# Shaping a nanobody against a DUF4286 protein

The target is a DUF4286 domain-containing protein from Bacteroidota.

Target sequence: MYLQNVTFNIDTQAEVEFLSWMKTQHIPEIMATGLPTNFKILKLLTEVHNGGSTYSFQYAFETKQHYDIYEAIHFDGLIAKVDARYKGKYVFFASLLQEMDV

Starting nanobody, numbered sequentially along the chain: EVQLLESGGGEVQPGGSLRLSCAASGFTFSDYSMSWYRQAPGKQREWVSVITTEGSIYYAESVKGRFTISRDNAKNTLYLQMSSLRAEDTAVYYCVRLIKPGEFRISGDVSYWGQGTLVTVKP

Here is the predicted structure of the unmutated complex.
Amino acid sequence: MYLQNVTFNIDTQAEVEFLSWMKTQHIPEIMATGLPTNFKILKLLTEVHNGGSTYSFQYAFETKQHYDIYEAIHFDGLIAKVDARYKGKYVFFASLLQEMDV
Amino acid sequence: EVQLLESGGGEVQPGGSLRLSCAASGFTFSDYSMSWYRQAPGKQREWVSVITTEGSIYYAESVKGRFTISRDNAKNTLYLQMSSLRAEDTAVYYCVRLIKPGEFRISGDVSYWGQGTLVTVKP
């Protein structure tokens, strides 16, 4: 299982509206690509507050190939929608993680 | 400074061919997946094709079999060979440098888009 982790630091004045838009519009559009199988939203609690709040948006992919197709075809277009709506109000970091066997 | 400069657009008859080029500078070209998007008058931007850093290639269904994406990392250039052109291919075509994972991105500095080159297919 592969996990795309997209971490946003969003200005606190935009935080409530951003989460609402993510839940009701943006994440549904991401899931509608048919490539991620699940998602989670996590709030970072151990951060220094400096005008922003940090959230981890995690998307599960069954295979590396499903992620590679998603990243190549969809990810940039989807991020562009976040940028258009929250211009000047965020920073983000994206990474891909693999679940390791224990 | 990141720059993407498209060229090769123009007017062509249906069934004709054009080759678009995108000259890239200001970054390590081989480290980034590159894409073509297009925007027809009055429509939303539409993904056309992508070539990844590993060499994987994908096409939108509407252009599959007619368009060929390629890149030359030694010349820092992305290409789109278009053939069997149709009226619905009329659009401004954009060269796009895709997001590289593992880097912080701020608003306004996510994907980089060129200025575009106009392709007009006339009956």

All structures and changes in binding described here are predicted by computation, and none has been measured.

## CDR2 and CDR3 along the target's helices and strand

What happens when the binder takes V50L/S111Y, one mutation in CDR2 and one in CDR3? Predicted binding is much weaker than for the starting design. Originally V50 rests against the target's helical A72, while S111 touches and hydrogen-bonds to target D76. The mutant has no reliable placement on the target, so crowding by the larger side chains is only a plausible guess.

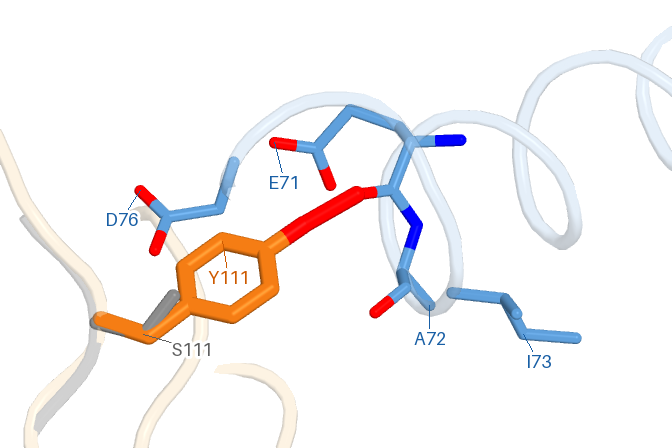
S111Y near target E71, A72, I73 and D76, with the old binder overlaid on the new pose, the old side chain gray, the new one orange and the target blue. The close-ups each come from a single predicted structure, whose polar contacts are dashed; the description keeps to bonds found in a majority of the models.

How does the starting design respond to L98Y/G102V in CDR3? The modelled interaction gets far weaker. Binder L98 had leaned on target D76, and G102 had made a backbone hydrogen bond with target A94. Valine may resist a bend that glycine allows, but the new binding geometry is uncertain and either mutation could be responsible.

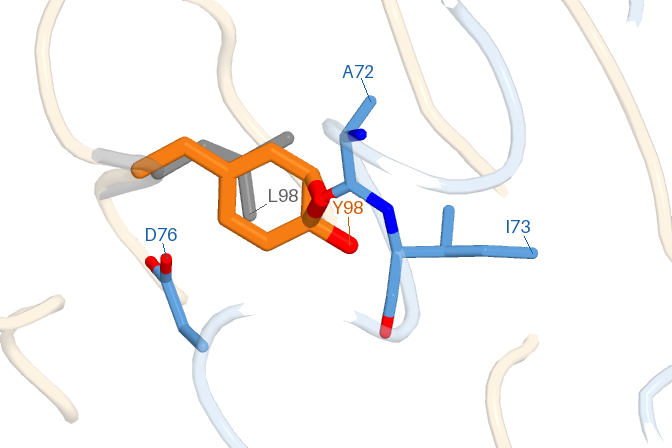
L98Y beside target A72, I73 and D76, with the old binder superimposed on the new pose.

What about Y58F/S107M? Predicted affinity falls sharply. In the starting binder, Y58 of CDR2 lies against target I69 and A72. S107 of CDR3 nestles against target K87, G88 and Y90, hydrogen-bonding to D83 and to the backbones of G88 and Y90. Both mutations remove a hydroxyl, and methionine probably needs more room than this niche offers, though no trustworthy complex emerges to show it.

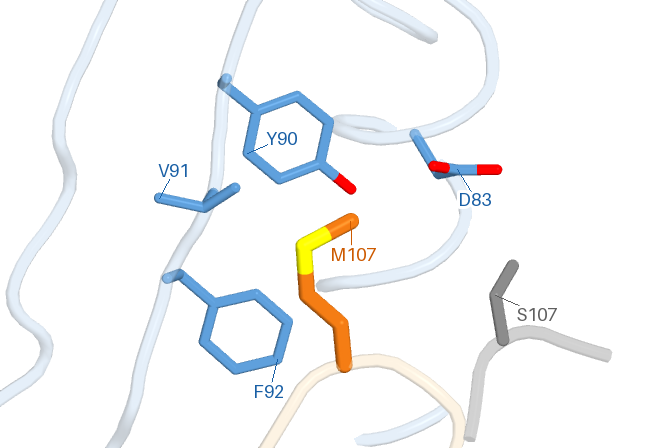
S107M with target D83, Y90, V91 and F92, the old binder overlaid on the new pose.

What does the CDR3 pair G102P/F104L do? It is predicted to impair binding severely. Leucine keeps the contact that F104 made with target F93. Proline also touches F93, but the backbone hydrogen bond from binder position 102 to target A94 disappears, as does binder I99's contact with target F92. Proline restricts the backbone and has no amide hydrogen, so it may disturb pairing with the target strand, although the lost aromatic ring could matter too.

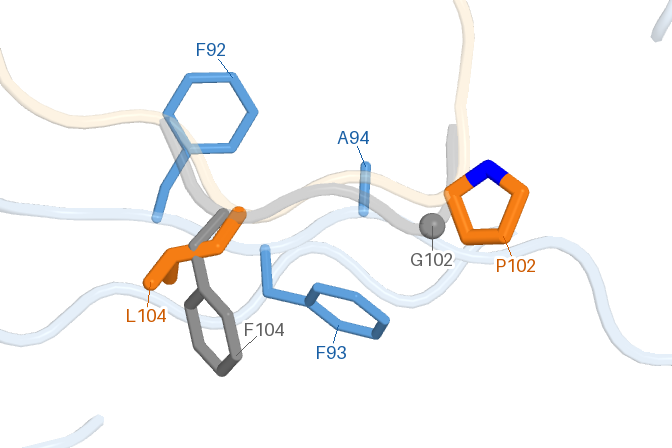
G102P and F104L beside target F92, F93 and A94.

How does I99K/S107W fare? This design is predicted to bind far more weakly than the start. Binder I99 had sat among target F75, D76, I79 and F92, a mostly nonpolar patch that is unlikely to welcome lysine's charge. Tryptophan meanwhile replaces a small, closely surrounded serine. Both are reasonable suspects, but the modelled arrangement is too doubtful to say more.

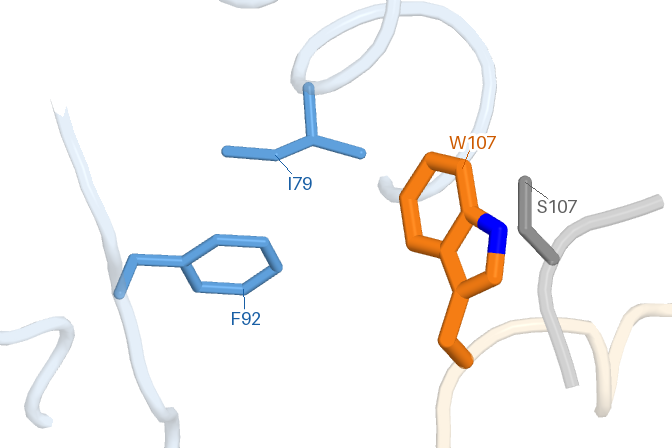
S107W with target I79 and F92, the old binder superimposed on the new pose.

## The end of CDR3, between helix and strand

What follows from V110M alone? Predicted binding is weaker. Methionine touches the same target residues as valine did, I79, D83 and F92, but its neighbours suffer. Binder I99 loses contact with target I79 and F92, and binder S107 with target K87. The longer side chain seems to fit only by nudging the rest of the loop aside.

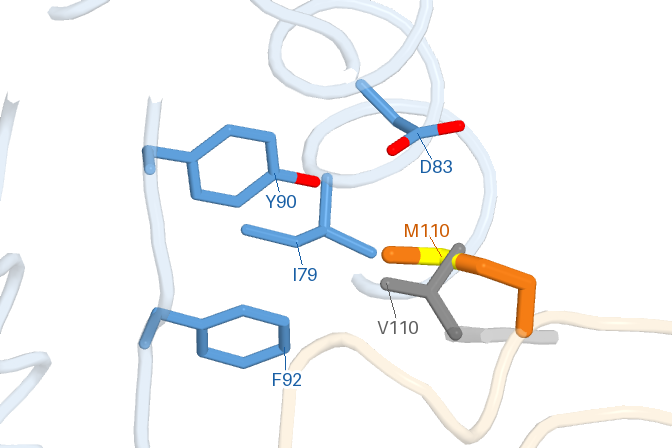
V110M among target I79, D83, Y90 and F92.

And if that position changes together with the next, as V110Y/S111P? Predicted affinity falls, leaving the start as the best design so far. Tyrosine retains valine's contacts and adds a hydrogen bond to target Y90. Proline still touches target D76 but gives up serine's hydrogen bond to it, and binder I99 separates from target F92. An added hydrogen bond does not guarantee a net gain, and this design alone cannot assign the loss to either mutation.

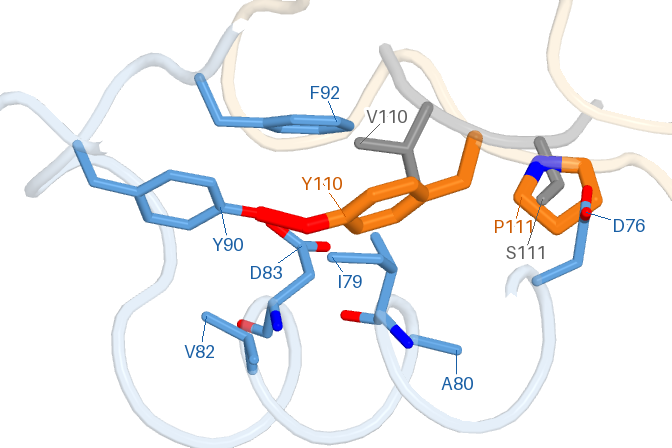
V110Y and S111P with target D76, I79, A80, D83, Y90 and F92.

## The CDR2 rim

What does T52W do at the edge of the interface? The modelled interaction gets much weaker. Binder T52 only grazes target A72, yet with tryptophan there the nanobody no longer settles into a dependable pose. A position with little contact need not have space around it, and the large indole ring may simply not fit beside the helix.

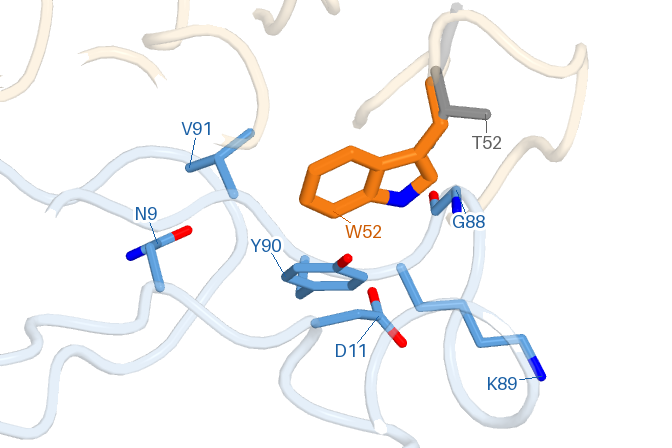
T52W with target N9, D11 and G88 through V91, the old binder overlaid on the new pose.

## CDR3 at the target's loop and strand

How does F104Y/S107D compare with the start? It is predicted to bind much more weakly. The mutations add a hydroxyl to the ring that met target F93 and put a negative charge where serine hydrogen-bonded to target D83. Repulsion between the aspartates is a natural explanation, but it remains an inference because the mutant's contacts cannot be established.

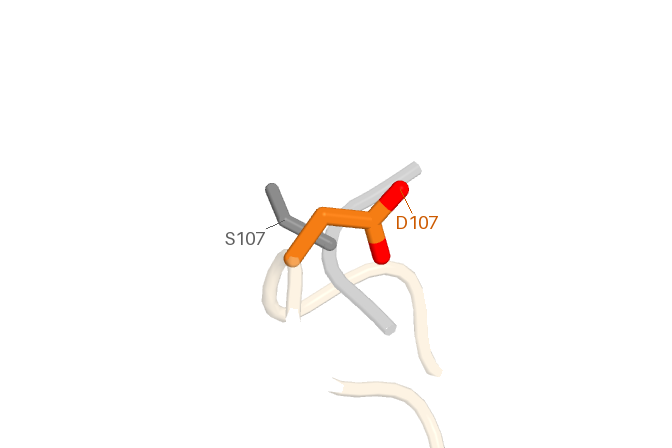
S107D with the old binder superimposed on the new pose and no target residue near enough to draw.

What about S107V by itself? Predicted affinity falls steeply, and no convincing complex forms in the model. Valine is uncharged and only modestly larger than serine, but it is branched and lacks a hydroxyl. This single mutation suggests that the niche by target D83, G88 and Y90 needs a side chain that is very small, able to donate a hydrogen bond, or both.

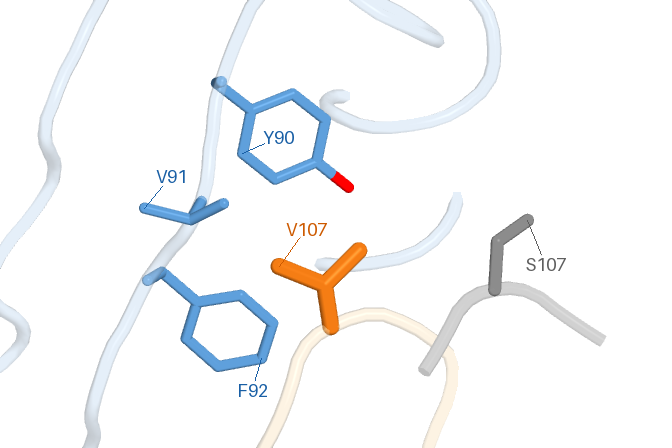
S107V near target Y90, V91 and F92, with the old binder overlaid on the new pose.

Where does G102L/S107R lead? Predicted binding is far weaker, and the starting design stays in place. The original glycine and serine pair with the backbone at opposite ends of the target strand, at A94 and Y90. Arginine might seem a match for target D83, but bulk at either end could prevent that close approach. The pose is too uncertain to tell.

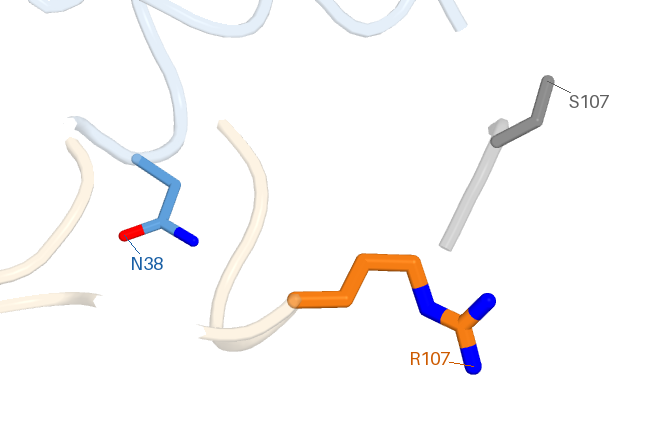
S107R with target N38, the old binder superimposed on the new pose.

## The nonpolar patch around target F92

What happens with I99F/R105Y in CDR3? Predicted affinity rises, and this becomes the best design so far. F99 keeps isoleucine's contacts with target F75 and F92 and the backbone hydrogen bond to D76, while its packing shifts from D76 and I79 to E71 and A94. Y105, like arginine, pairs with the backbone of target F92 and lies against that residue.

Elsewhere, the binder's framework Y37 now touches target G77 and hydrogen-bonds to its backbone, and binder L98 reaches target A72. Binder I106 loses its contact with target V91, and binder S107 its hydrogen bond to target D83.

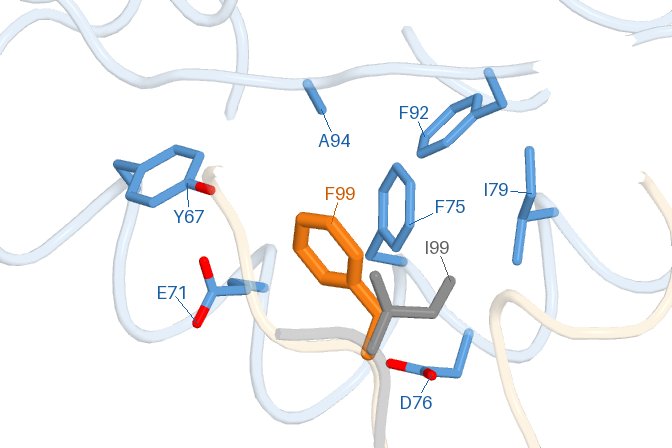
I99F among target Y67, E71, F75, D76, I79, F92 and A94.

What if Y105R restores the arginine while F99 stays? The modelled interaction gets much weaker, so Y105 is kept. Contacts between position 105 and target F92 look the same, but binder Y37 lets go of target G77 and binder F99 of target E71. The return of the binder's I106 contact and S107 hydrogen bond does not compensate. This reversal isolates tyrosine as important to the previous gain, perhaps because its ring sits better on target F92 and helps seat the whole nanobody.

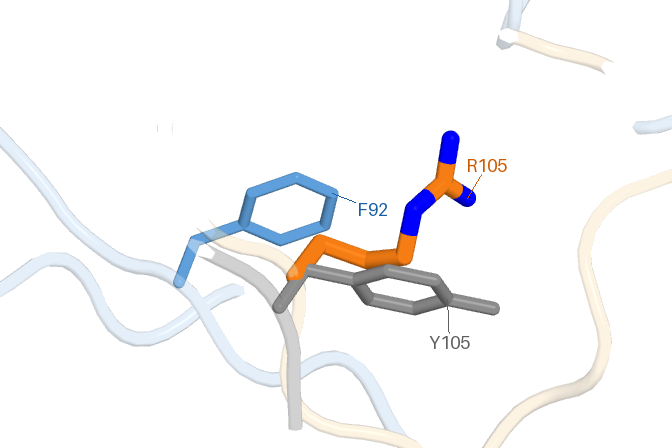
Y105R beside target F92.

## Along both sides of CDR3

How does S111P fare when added to I99F/R105Y? It is predicted to improve binding and is carried forward. Proline gives up the hydrogen bond to target D76 but packs against both D76 and A80. Binder S107 regains its bond to target D83 and binder Y58 meets target A72, while the binder's Y37, L98 and W113 lose packing on target G77, A72 and A80, respectively.

Proline may steady the end of the loop against the helix. The result also points to V110Y as the likelier burden in V110Y/S111P, though the surrounding sequence differs.

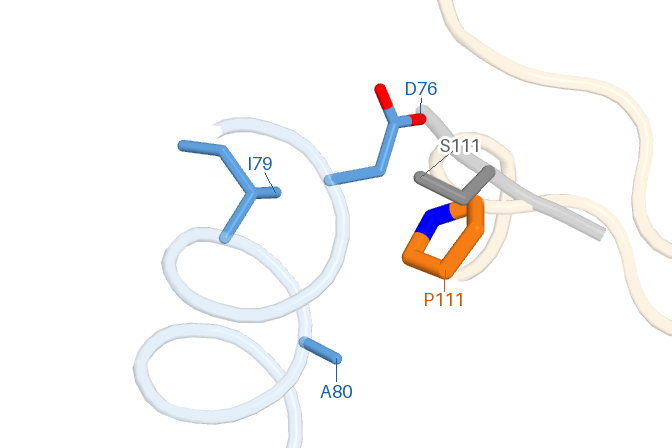
S111P beside target D76, I79 and A80.

What does E103K/I106L change? Predicted binding stays about the same, and neither mutation is kept. Binder position 103 only brushes target F92, F93 and A94 whichever charge it carries, and leucine rests on target V91 just as isoleucine does. A charge reversal at the fringe and a swap of similar nonpolar residues appear to be tolerated together.

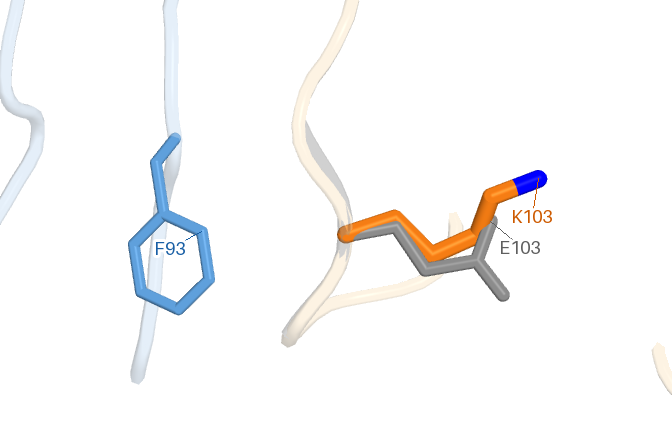
E103K near target F93.

## The helical face from target A72 to D83

What comes of V50T/F99I, which alters CDR2 and returns position 99 to isoleucine? The design is predicted to bind more tightly and becomes the best design so far. Threonine, close to valine in shape, keeps the contact with target A72 and adds a hydrogen bond to its backbone. I99 stays on target F75 and trades E71 and A94 for D76, I79 and F92.

Binder Y37 packs against target G77 again, binder V110 shifts its packing from target I79 to D83, and binder S107 swaps its bond to target D83 for one to the Y90 backbone. Both mutations make chemical sense, but neither can be credited separately.

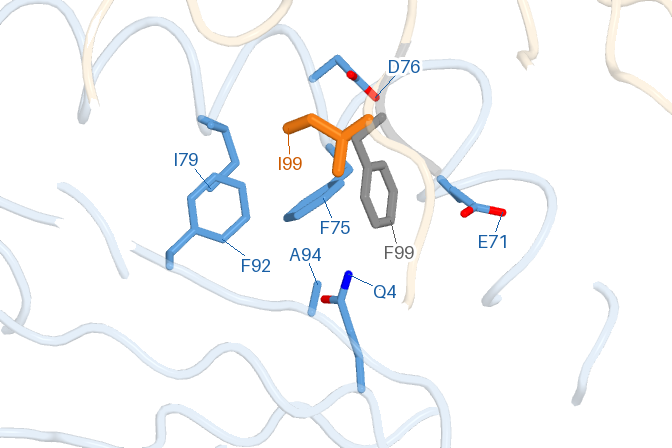
F99I among target E71, F75, D76, I79, F92 and A94.

How does this binder respond to S35D/V110N, in CDR1 and CDR3? Predicted affinity falls a long way, and both mutations are dropped. Binder position 35 only skims target A72 before and after. N110 keeps contact with target F92 and hydrogen-bonds to Y90, but loses valine's packing and backbone hydrogen bond with D83. Binder Y37 also loses packing on target G77, and binder S107 loses a bond to the target's Y90 backbone while gaining contact with G88. Asparagine may suit this partly nonpolar site poorly, though a partly buried charge at position 35 could also be costly.

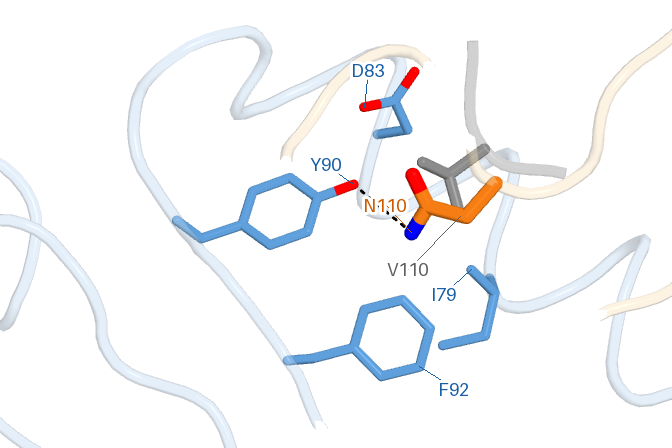
V110N among target I79, D83, Y90 and F92.

## The interface as a whole

The best design overall carries V50T/R105Y/S111P. It is predicted to bind much more tightly than the start, and its interface is modelled with confidence.

Final sequence: EVQLLESGGGEVQPGGSLRLSCAASGFTFSDYSMSWYRQAPGKQREWVSTITTEGSIYYAESVKGRFTISRDNAKNTLYLQMSSLRAEDTAVYYCVRLIKPGEFYISGDVPYWGQGTLVTVKP

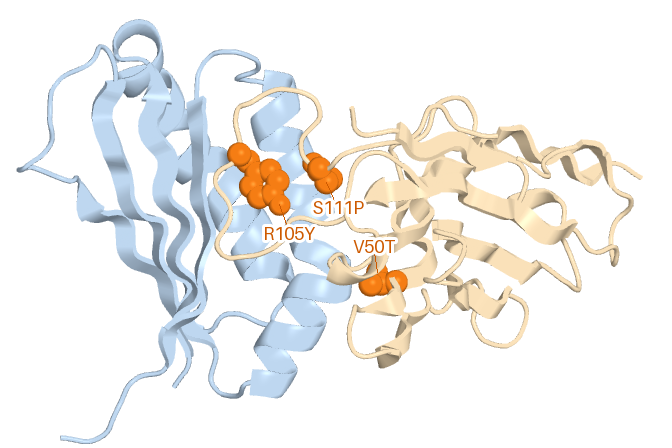
The final complex, with the target pale blue, the binder pale orange and the side chains from V50T/R105Y/S111P as orange spheres.

The predictions favor a binder whose CDR3 backbone pairs with the target strand, with positions 102, 105 and 107 meeting target A94, F92 and Y90, while the backbone of positions 108 to 110 hydrogen-bonds to target D83. Single mutations give the clearest side-chain preferences: an aromatic tyrosine at 105, a small polar serine at 107, a compact valine at 110, and proline at 111 against target D76 and A80. Paired mutations support isoleucine at 99, in the patch formed by target F75, I79 and F92, together with threonine at 50 to reach the backbone of target A72. The binder's aromatic Y37, W47 and Y58 complete the contact with the helical face.

The predictions argue against larger, nonpolar or charged replacements for binder S107, a longer side chain at 110, and tryptophan at 52. They also favor keeping binder G102 and avoiding charge at 35 and 99, although those mutations appear only alongside others. Binder positions 103 and 106 seem more forgiving, at least for the substitutions tried.